# Fitting a nanobody to the face of a four-helix bundle

The nanobody covered a helical face of its target, a four-helix bundle protein from Myxococcota. That surface combined an exposed tyrosine with leucine, valine, isoleucine and alanine side chains, bordered by arginines and glutamates. All structures and effects described here are model predictions, and none has been checked by experiment.

Target sequence: MLRIYTDAVELVRAAAQLGEAVRTRSAELARQLERAAISVPLNVAEGAGVRGGHRRARNLTALGSAREVSACLDVIEALGAARVDGAMRARLDRIIGTLVRCTR

Starting nanobody sequence: EVQLVESGGRLVRTGGSLRLSCAASGRTENISMVGWFRQAPGKEREVVAAIFDPVDFIWHADFVKGRFTISRDNAKNTVYLQMNSLKPEDTAVYYCAAISVDEEEGTVRLYWGQGTQVTVSS

In silico complex, binder last:
Amino acid sequence: MLRIYTDAVELVRAAAQLGEAVRTRSAELARQLERAAISVPLNVAEGAGVRGGHRRARNLTALGSAREVSACLDVIEALGAARVDGAMRARLDRIIGTLVRCTR
Amino acid sequence: EVQLVESGGRLVRTGGSLRLSCAASGRTENISMVGWFRQAPGKEREVVAAIFDPVDFIWHADFVKGRFTISRDNAKNTVYLQMNSLKPEDTAVYYCAAISVDEEEGTVRLYWGQGTQVTVSS
Repeated sequence: MLRIYTDAVELVRAAAQLGEAVRTRSAELARQLERAAISVPLNVAEGAGVRGGHRRARNLTALGSAREVSACLDVIEALGAARVDGAMRARLDRIIGTLVRCTR
Repeated sequence: EVQLVESGGRLVRTGGSLRLSCAASGRTENISMVGWFRQAPGKEREVVAAIFDPVDFIWHADFVKGRFTISRDNAKNTVYLQMNSLKPEDTAVYYCAAISVDEEEGTVRLYWGQGTQVTVSS
């Protein structure tokens, strides 16, 4: 739980930095990236305080948001809007993998 | 545990300004995030702005960017939300929130204040 939360916070910082670069090309894509990224640690933290189906529901929301971040990164690279750091991709993969395991 | 007490919510006219305060007490050394959320009638609670530690990263939601500013005074354990150019759609109960991280136990907990009502009239 703590490790995924701290990874999610670092993902938010990376997304904010990347969003600054992306905004020149597409303000909408930057907003979508940042919104999705912030949702991950907030839902993880909310789920940590509850049990059962409520925890699973929060982790599923976090997973959906993490997958939205992945989709934003794919679009950013496809448009050549900015360079996506391999470390950011690796961190996101860890977050997604953990959330998949936590939800099934 | 962490306790959060909001203050400063009131009725203001469109275009007005307001400053919310949130006093934190208890085990505040382990706080990883402090922030402001709001909930309008019939809507889900949404994040307005947050400060994440230890990276000291500040984030504002797009719908308030340029109008609202989160800040804090660590000496007073107080978080502020400066709200400018208020619109009727900003009418909501505003909640202070904090996330505490206990590294020894590996636990993460989310705490909420009681909320403070902000009403923006036409």

Numbering runs sequentially along each chain and does not follow an antibody scheme. Each design was compared with the parent sequence, meaning the best one found up to that point.

## 1. V34L

Nanobody V34, in CDR1, had no consistent contact with the target. With leucine there, the design was expected to be a stronger binder, and V34L was carried forward. L34 made no steady contact either, so the interface did not explain the gain. The larger side chain may have supported the nanobody's own fold.

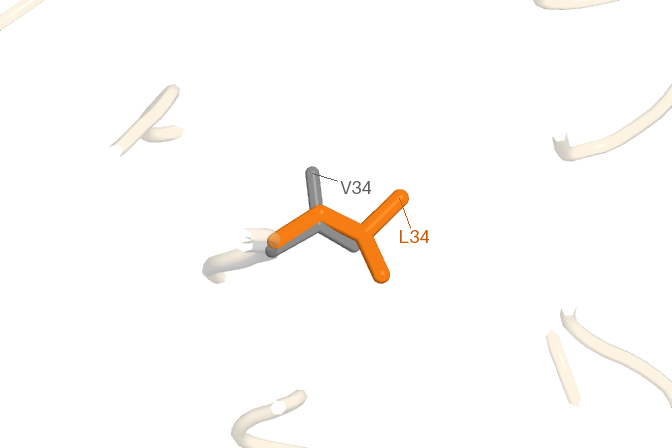
V34L, with the old side chain in gray and the new one in orange; target residues, blue in close-ups, are too distant to appear here. Throughout, dashed lines are the polar contacts of just the one model drawn; the text counts only contacts that most of the models share.

## 2. M33E

Next door in CDR1, M33 only grazed target Y5 and L42. Glutamate was expected to make a much weaker binder. E33 hydrogen-bonded to Y5, but nanobody S32 lost its own bond to that tyrosine, and the CDR2 contacts shifted. Placing a carboxylate beside a largely nonpolar patch probably cost more in lost hydration than a hydrogen bond could repay.

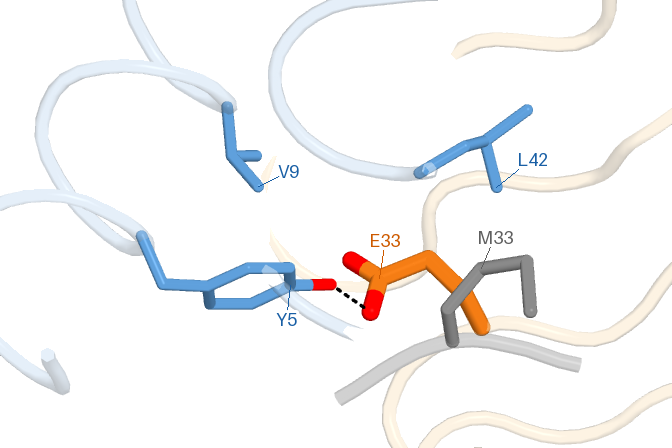
M33E beside target Y5, V9 and L42.

## 3. V108F

V108 in CDR3 rested against target L2, Y5 and A45. The phenylalanine version was expected to be a weaker binder. Its ring kept those partners and also reached M1, V44 and A48, while nanobody E103 came away from L2. Touching more of the target did not help, perhaps because the ring was too bulky to sit comfortably.

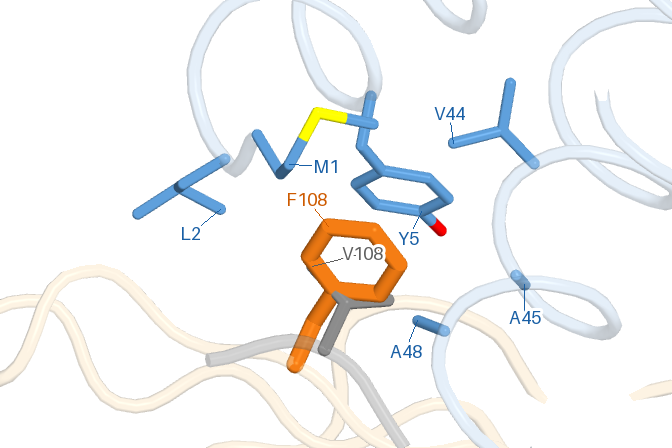
V108F among target M1, L2, Y5, V44, A45 and A48.

## 4. I99M

This edit replaced CDR3 residue I99, which lay against target Y5 and A45. A much weaker binder was expected. M99 retained both contacts and added target L42, while nanobody V108 lost touch with L2. Methionine is longer and more flexible than isoleucine, so this site may have depended on a compact, beta-branched side chain.

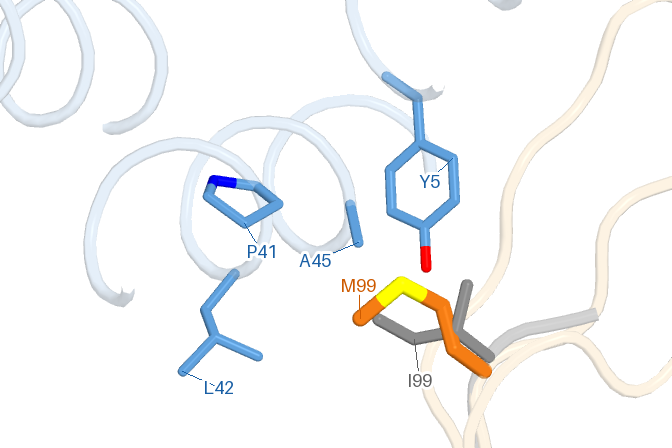
I99M with target Y5, P41, L42 and A45.

## 5. F52M

In CDR2, the ring of F52 bridged target V9 and I38. Swapping it for methionine was expected to give a far weaker binder. M52 reached only I38, and framework residue V47 lost its contact with that isoleucine. A broad, rigid ring probably filled this space in a way that a thin chain could not.

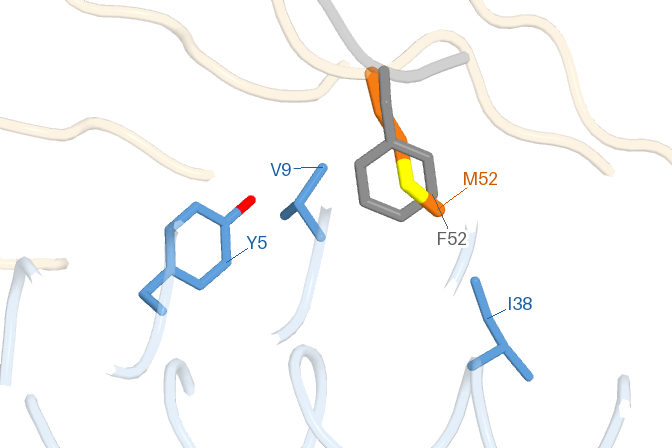
F52M facing target Y5, V9 and I38.

## 6. D102Q

CDR3 residue D102 made only glancing contact with target L2. The design was expected to bind about as well as the parent sequence, and the edit was not kept. Q102 had no steady partner, suggesting that the charge here mattered little.

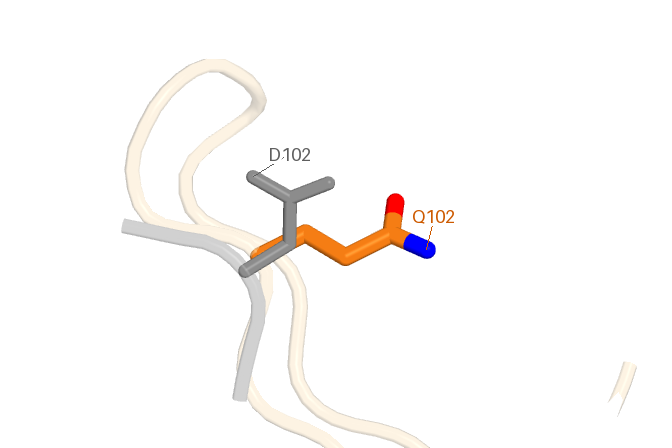
D102Q, with no target residue near enough to show.

## 7. S32R

The hydroxyl of S32, in CDR1, formed a hydrogen bond with target Y5. With arginine, the nanobody was expected to be neither a stronger nor a weaker binder, so serine stayed. R32 found no lasting contact, and nanobody V108 separated from target L2. The hydrogen bond therefore seemed dispensable.

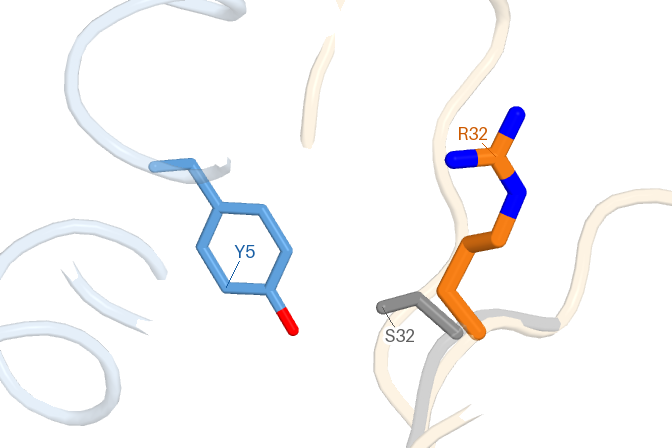
S32R next to target Y5.

## 8. V55I

V55 in CDR2 just brushed target R13. Isoleucine was expected to make a stronger binder, and it joined V34L in the parent sequence. I55 settled against target V9, V12 and R13. Elsewhere, nanobody M33 gained contact with L42, and F52 with P41 and L42, although V47, F57 and E103 each gave up a partner. The added methyl group probably let the loop reach nonpolar surface that valine had missed.

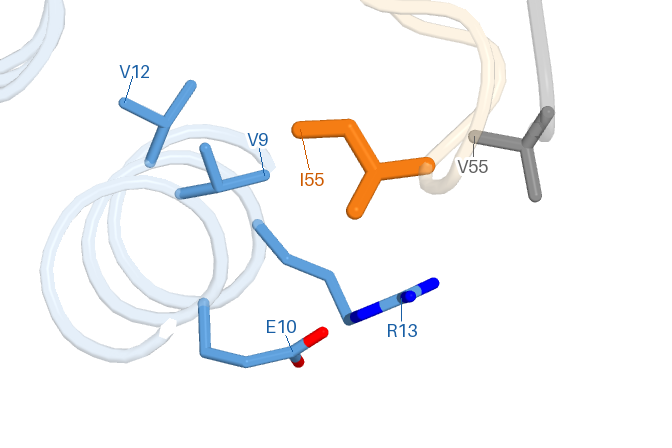
V55I near target V9, E10, V12 and R13, with the old binder laid onto the new pose.

## 9. V101I

The same substitution was made in CDR3, where V101 sat against target L2 and Y5. Here the result was expected to be a weaker binder. I101 touched the same residues and nanobody E103 regained L2, but M33 and F52 lost their newly acquired contacts. Valine may already have filled the available room.

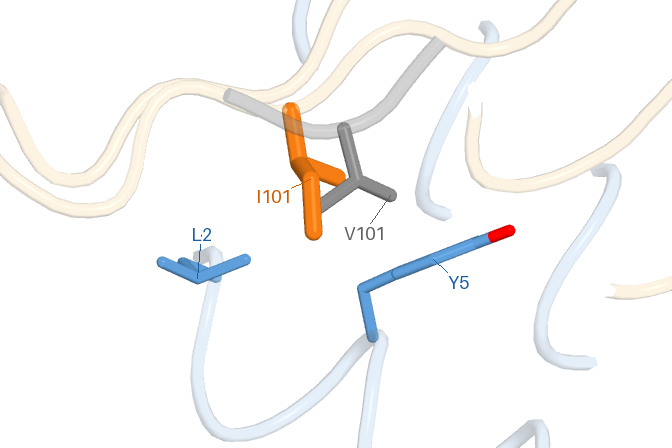
V101I against target L2 and Y5.

## 10. I55F

Nanobody I55 spanned target V9, V12 and R13. An aromatic ring in its place was expected to yield a weaker binder. F55 held only R13, and a new salt bridge from framework K65 to target E34 was evidently not enough to compensate. The flat ring probably fitted poorly against the two valines.

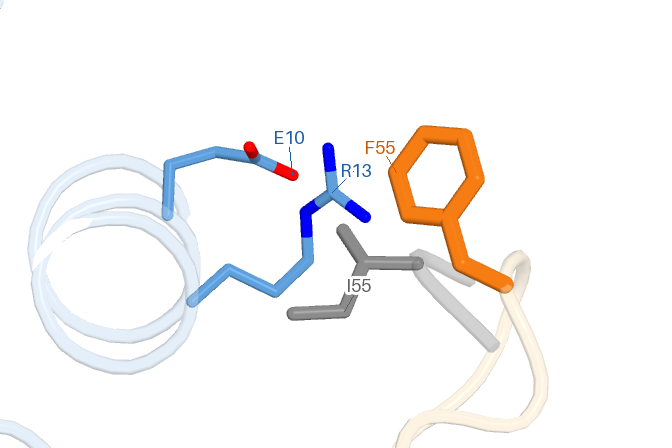
I55F near target E10 and R13, with the old binder superimposed on the new pose.

## 11. P54E

P54 in CDR2 lay at the fringe of target R13. No real change in expected binding followed, and proline was retained. Despite its complementary charge, E54 also only skimmed the arginine and formed no salt bridge, perhaps because it was poorly placed to reach it.

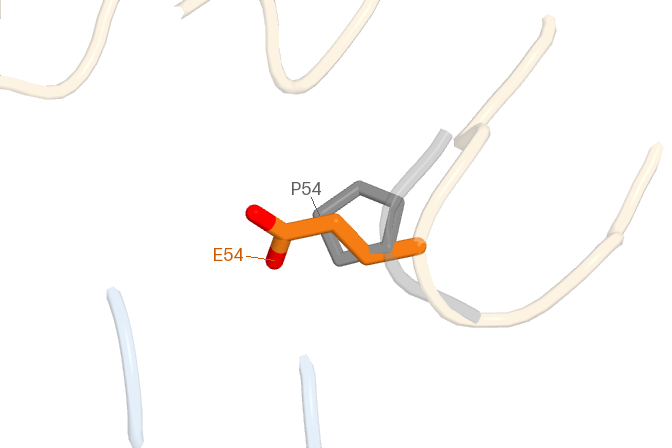
P54E, with no target residue within drawing distance.

## 12. I55D

This edit put a charge where nanobody I55 met target V9, V12 and R13. The design was expected to be about as strong a binder as the parent sequence, which kept isoleucine. D55 gave up the nonpolar contacts and formed a salt bridge with R13. That pairing plausibly offset the lost packing, giving this position a second way to engage the helix.

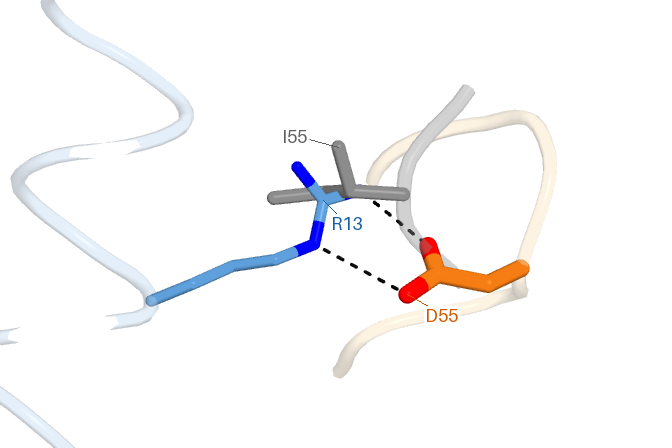
I55D beside target R13, with the old binder overlaid on the new pose.

## 13. T107L

T107 in CDR3 had only marginal contact with target L2. The leucine design was expected to be a weaker binder. L107 made no steady contact, so the edit may have left a greasy side chain exposed with nothing gained in return.

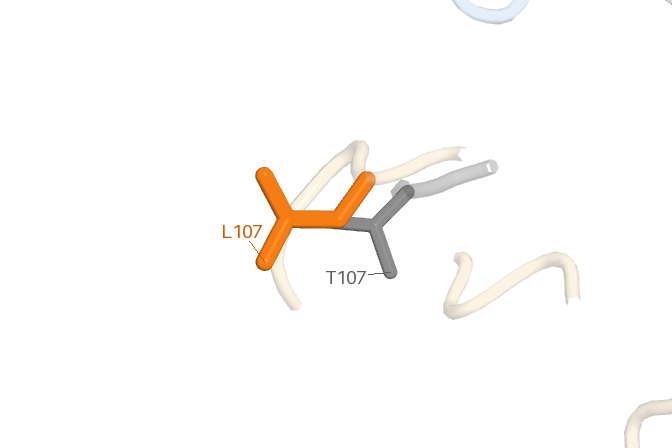
T107L, with no target residue close enough to include.

## 14. V108I

Nanobody V108, lodged against target L2, Y5 and A45, was enlarged by one carbon. A weaker binder was expected. I108 added target A48, while nanobody M33 and F52 lost contacts around P41 and L42. Together with V108F, this suggested that the site had little room for anything larger than valine.

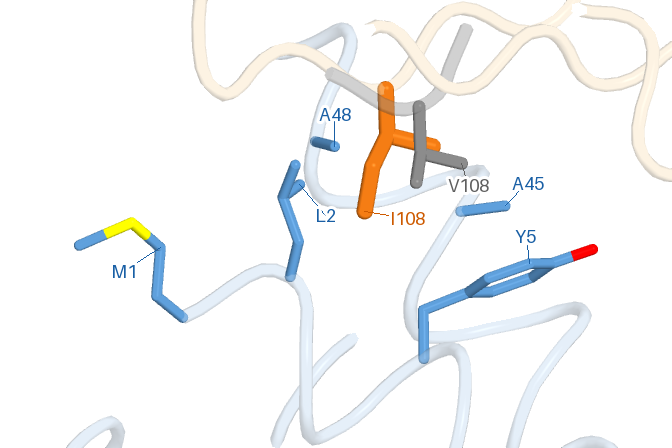
V108I with target M1, L2, Y5, A45 and A48.

## 15. V101W

Tryptophan replaced nanobody V101, which contacted both L2 and Y5 of the target. This design was expected to be a much weaker binder. W101 kept only L2, and nanobody S32 also stopped packing against Y5. The penalty grew from isoleucine to tryptophan, consistent with a tight size limit.

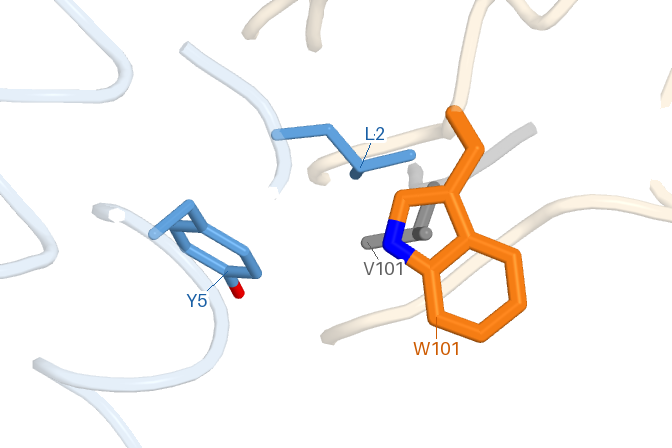
V101W alongside target L2 and Y5.

## 16. L110H

Near the end of CDR3, L110 leaned on target E46. Histidine left expected binding essentially unchanged and was not adopted. H110 touched A45 as well as E46, while framework F37 lost contact with target L42. This partly polar edge seemed able to accept either side chain.

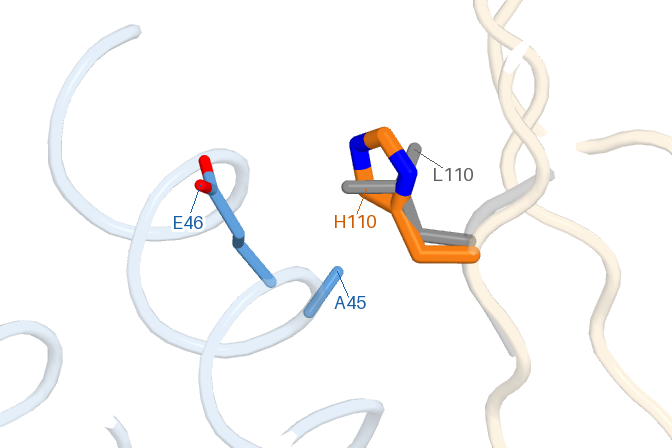
L110H by target A45 and E46.

## 17. G106K

G106 in CDR3 scarcely reached target L2. With lysine, the nanobody was expected to be a weaker binder. K106 was just as marginal a partner for L2, so its own contacts offered no explanation. Glycine may have allowed a loop shape that lysine strained.

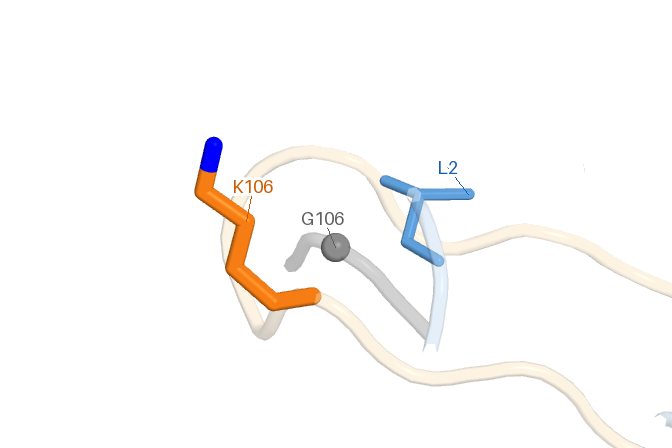
G106K near target L2.

## 18. M33V+F57Y

M33 in CDR1 touched target L42, and F57 in CDR2 covered target V12, A16 and I38. The double edit was expected to make a stronger binder, and both changes entered the parent sequence. V33 only grazed Y5 and L42, while Y57 kept V12 and A16. Nanobody P54 gained target V9 and I99 gained L42, whereas F37 lost L42 and F52 lost both P41 and L42. The interface may have settled into a better fit, but neither edit was tried alone, so the credit could not be divided.

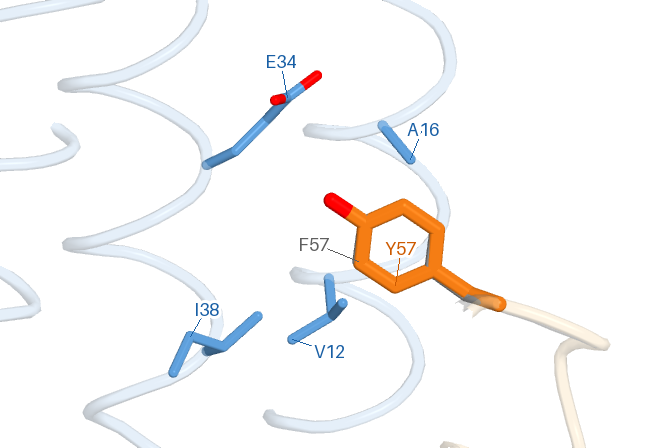
F57Y with target V12, A16, E34 and I38.

## 19. I99V+L110M

Within CDR3, I99 now contacted target Y5, L42 and A45, and L110 contacted A45 and E46. The design was expected to be a comparable binder, and neither edit was kept. V99 held Y5 and A45 but not L42, while M110 preserved leucine's contacts. This fitted a preference for beta-branching at position 99, although the two edits could have offset each other.

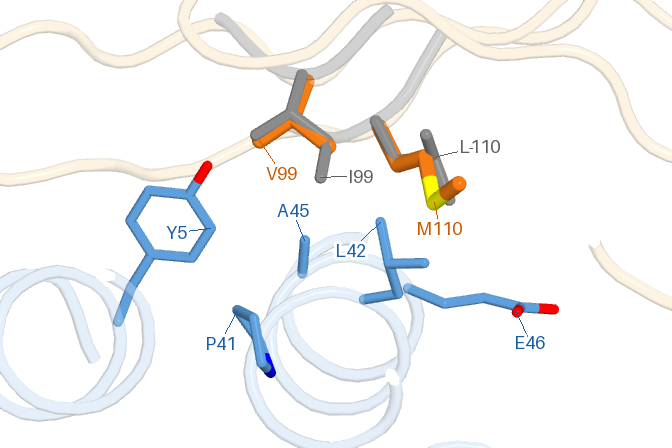
I99V+L110M with target Y5, P41, L42, A45 and E46.

## The best design and what the target favored

Design 18 was the best overall. It carried M33V+V34L+V55I+F57Y and was expected to be a much stronger binder than the starting nanobody, with a confidently predicted interface.

Final sequence: EVQLVESGGRLVRTGGSLRLSCAASGRTENISVLGWFRQAPGKEREVVAAIFDPIDYIWHADFVKGRFTISRDNAKNTVYLQMNSLKPEDTAVYYCAAISVDEEEGTVRLYWGQGTQVTVSS

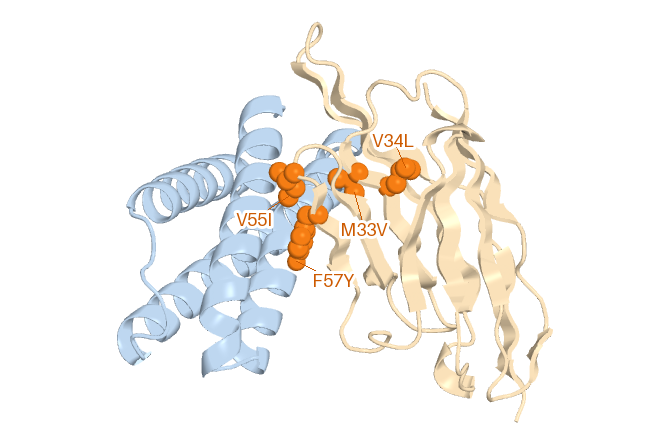
The final complex, with the target in pale blue, the nanobody in pale orange and the side chains that differ from the start as orange spheres.

The predictions favored compact, branched, nonpolar side chains where CDR3 met target L2, Y5, L42 and A45. That meant valine at nanobody positions 101 and 108, and isoleucine, or possibly valine, at 99. In CDR2, they favored an aromatic ring at 52 against target I38, and at 55 either isoleucine to cover V9 and V12 or aspartate to pair with R13. Nanobody Y57 lay over target V12 and A16, W59 over R35 and I38, and D62 formed a salt bridge with R31, although W59 and D62 were never varied. Leucine was preferred to valine at 34 without any steady target contact, and positions 32, 54, 102 and 110 tolerated the substitutions tried.

The predictions disfavored extra bulk at nanobody positions 101 and 108, methionine at 52 or 99, glutamate at 33, phenylalanine at 55, lysine at 106 and leucine at 107. On this helical face, they appeared to reward a side chain of matching size and shape over one that simply reached more residues.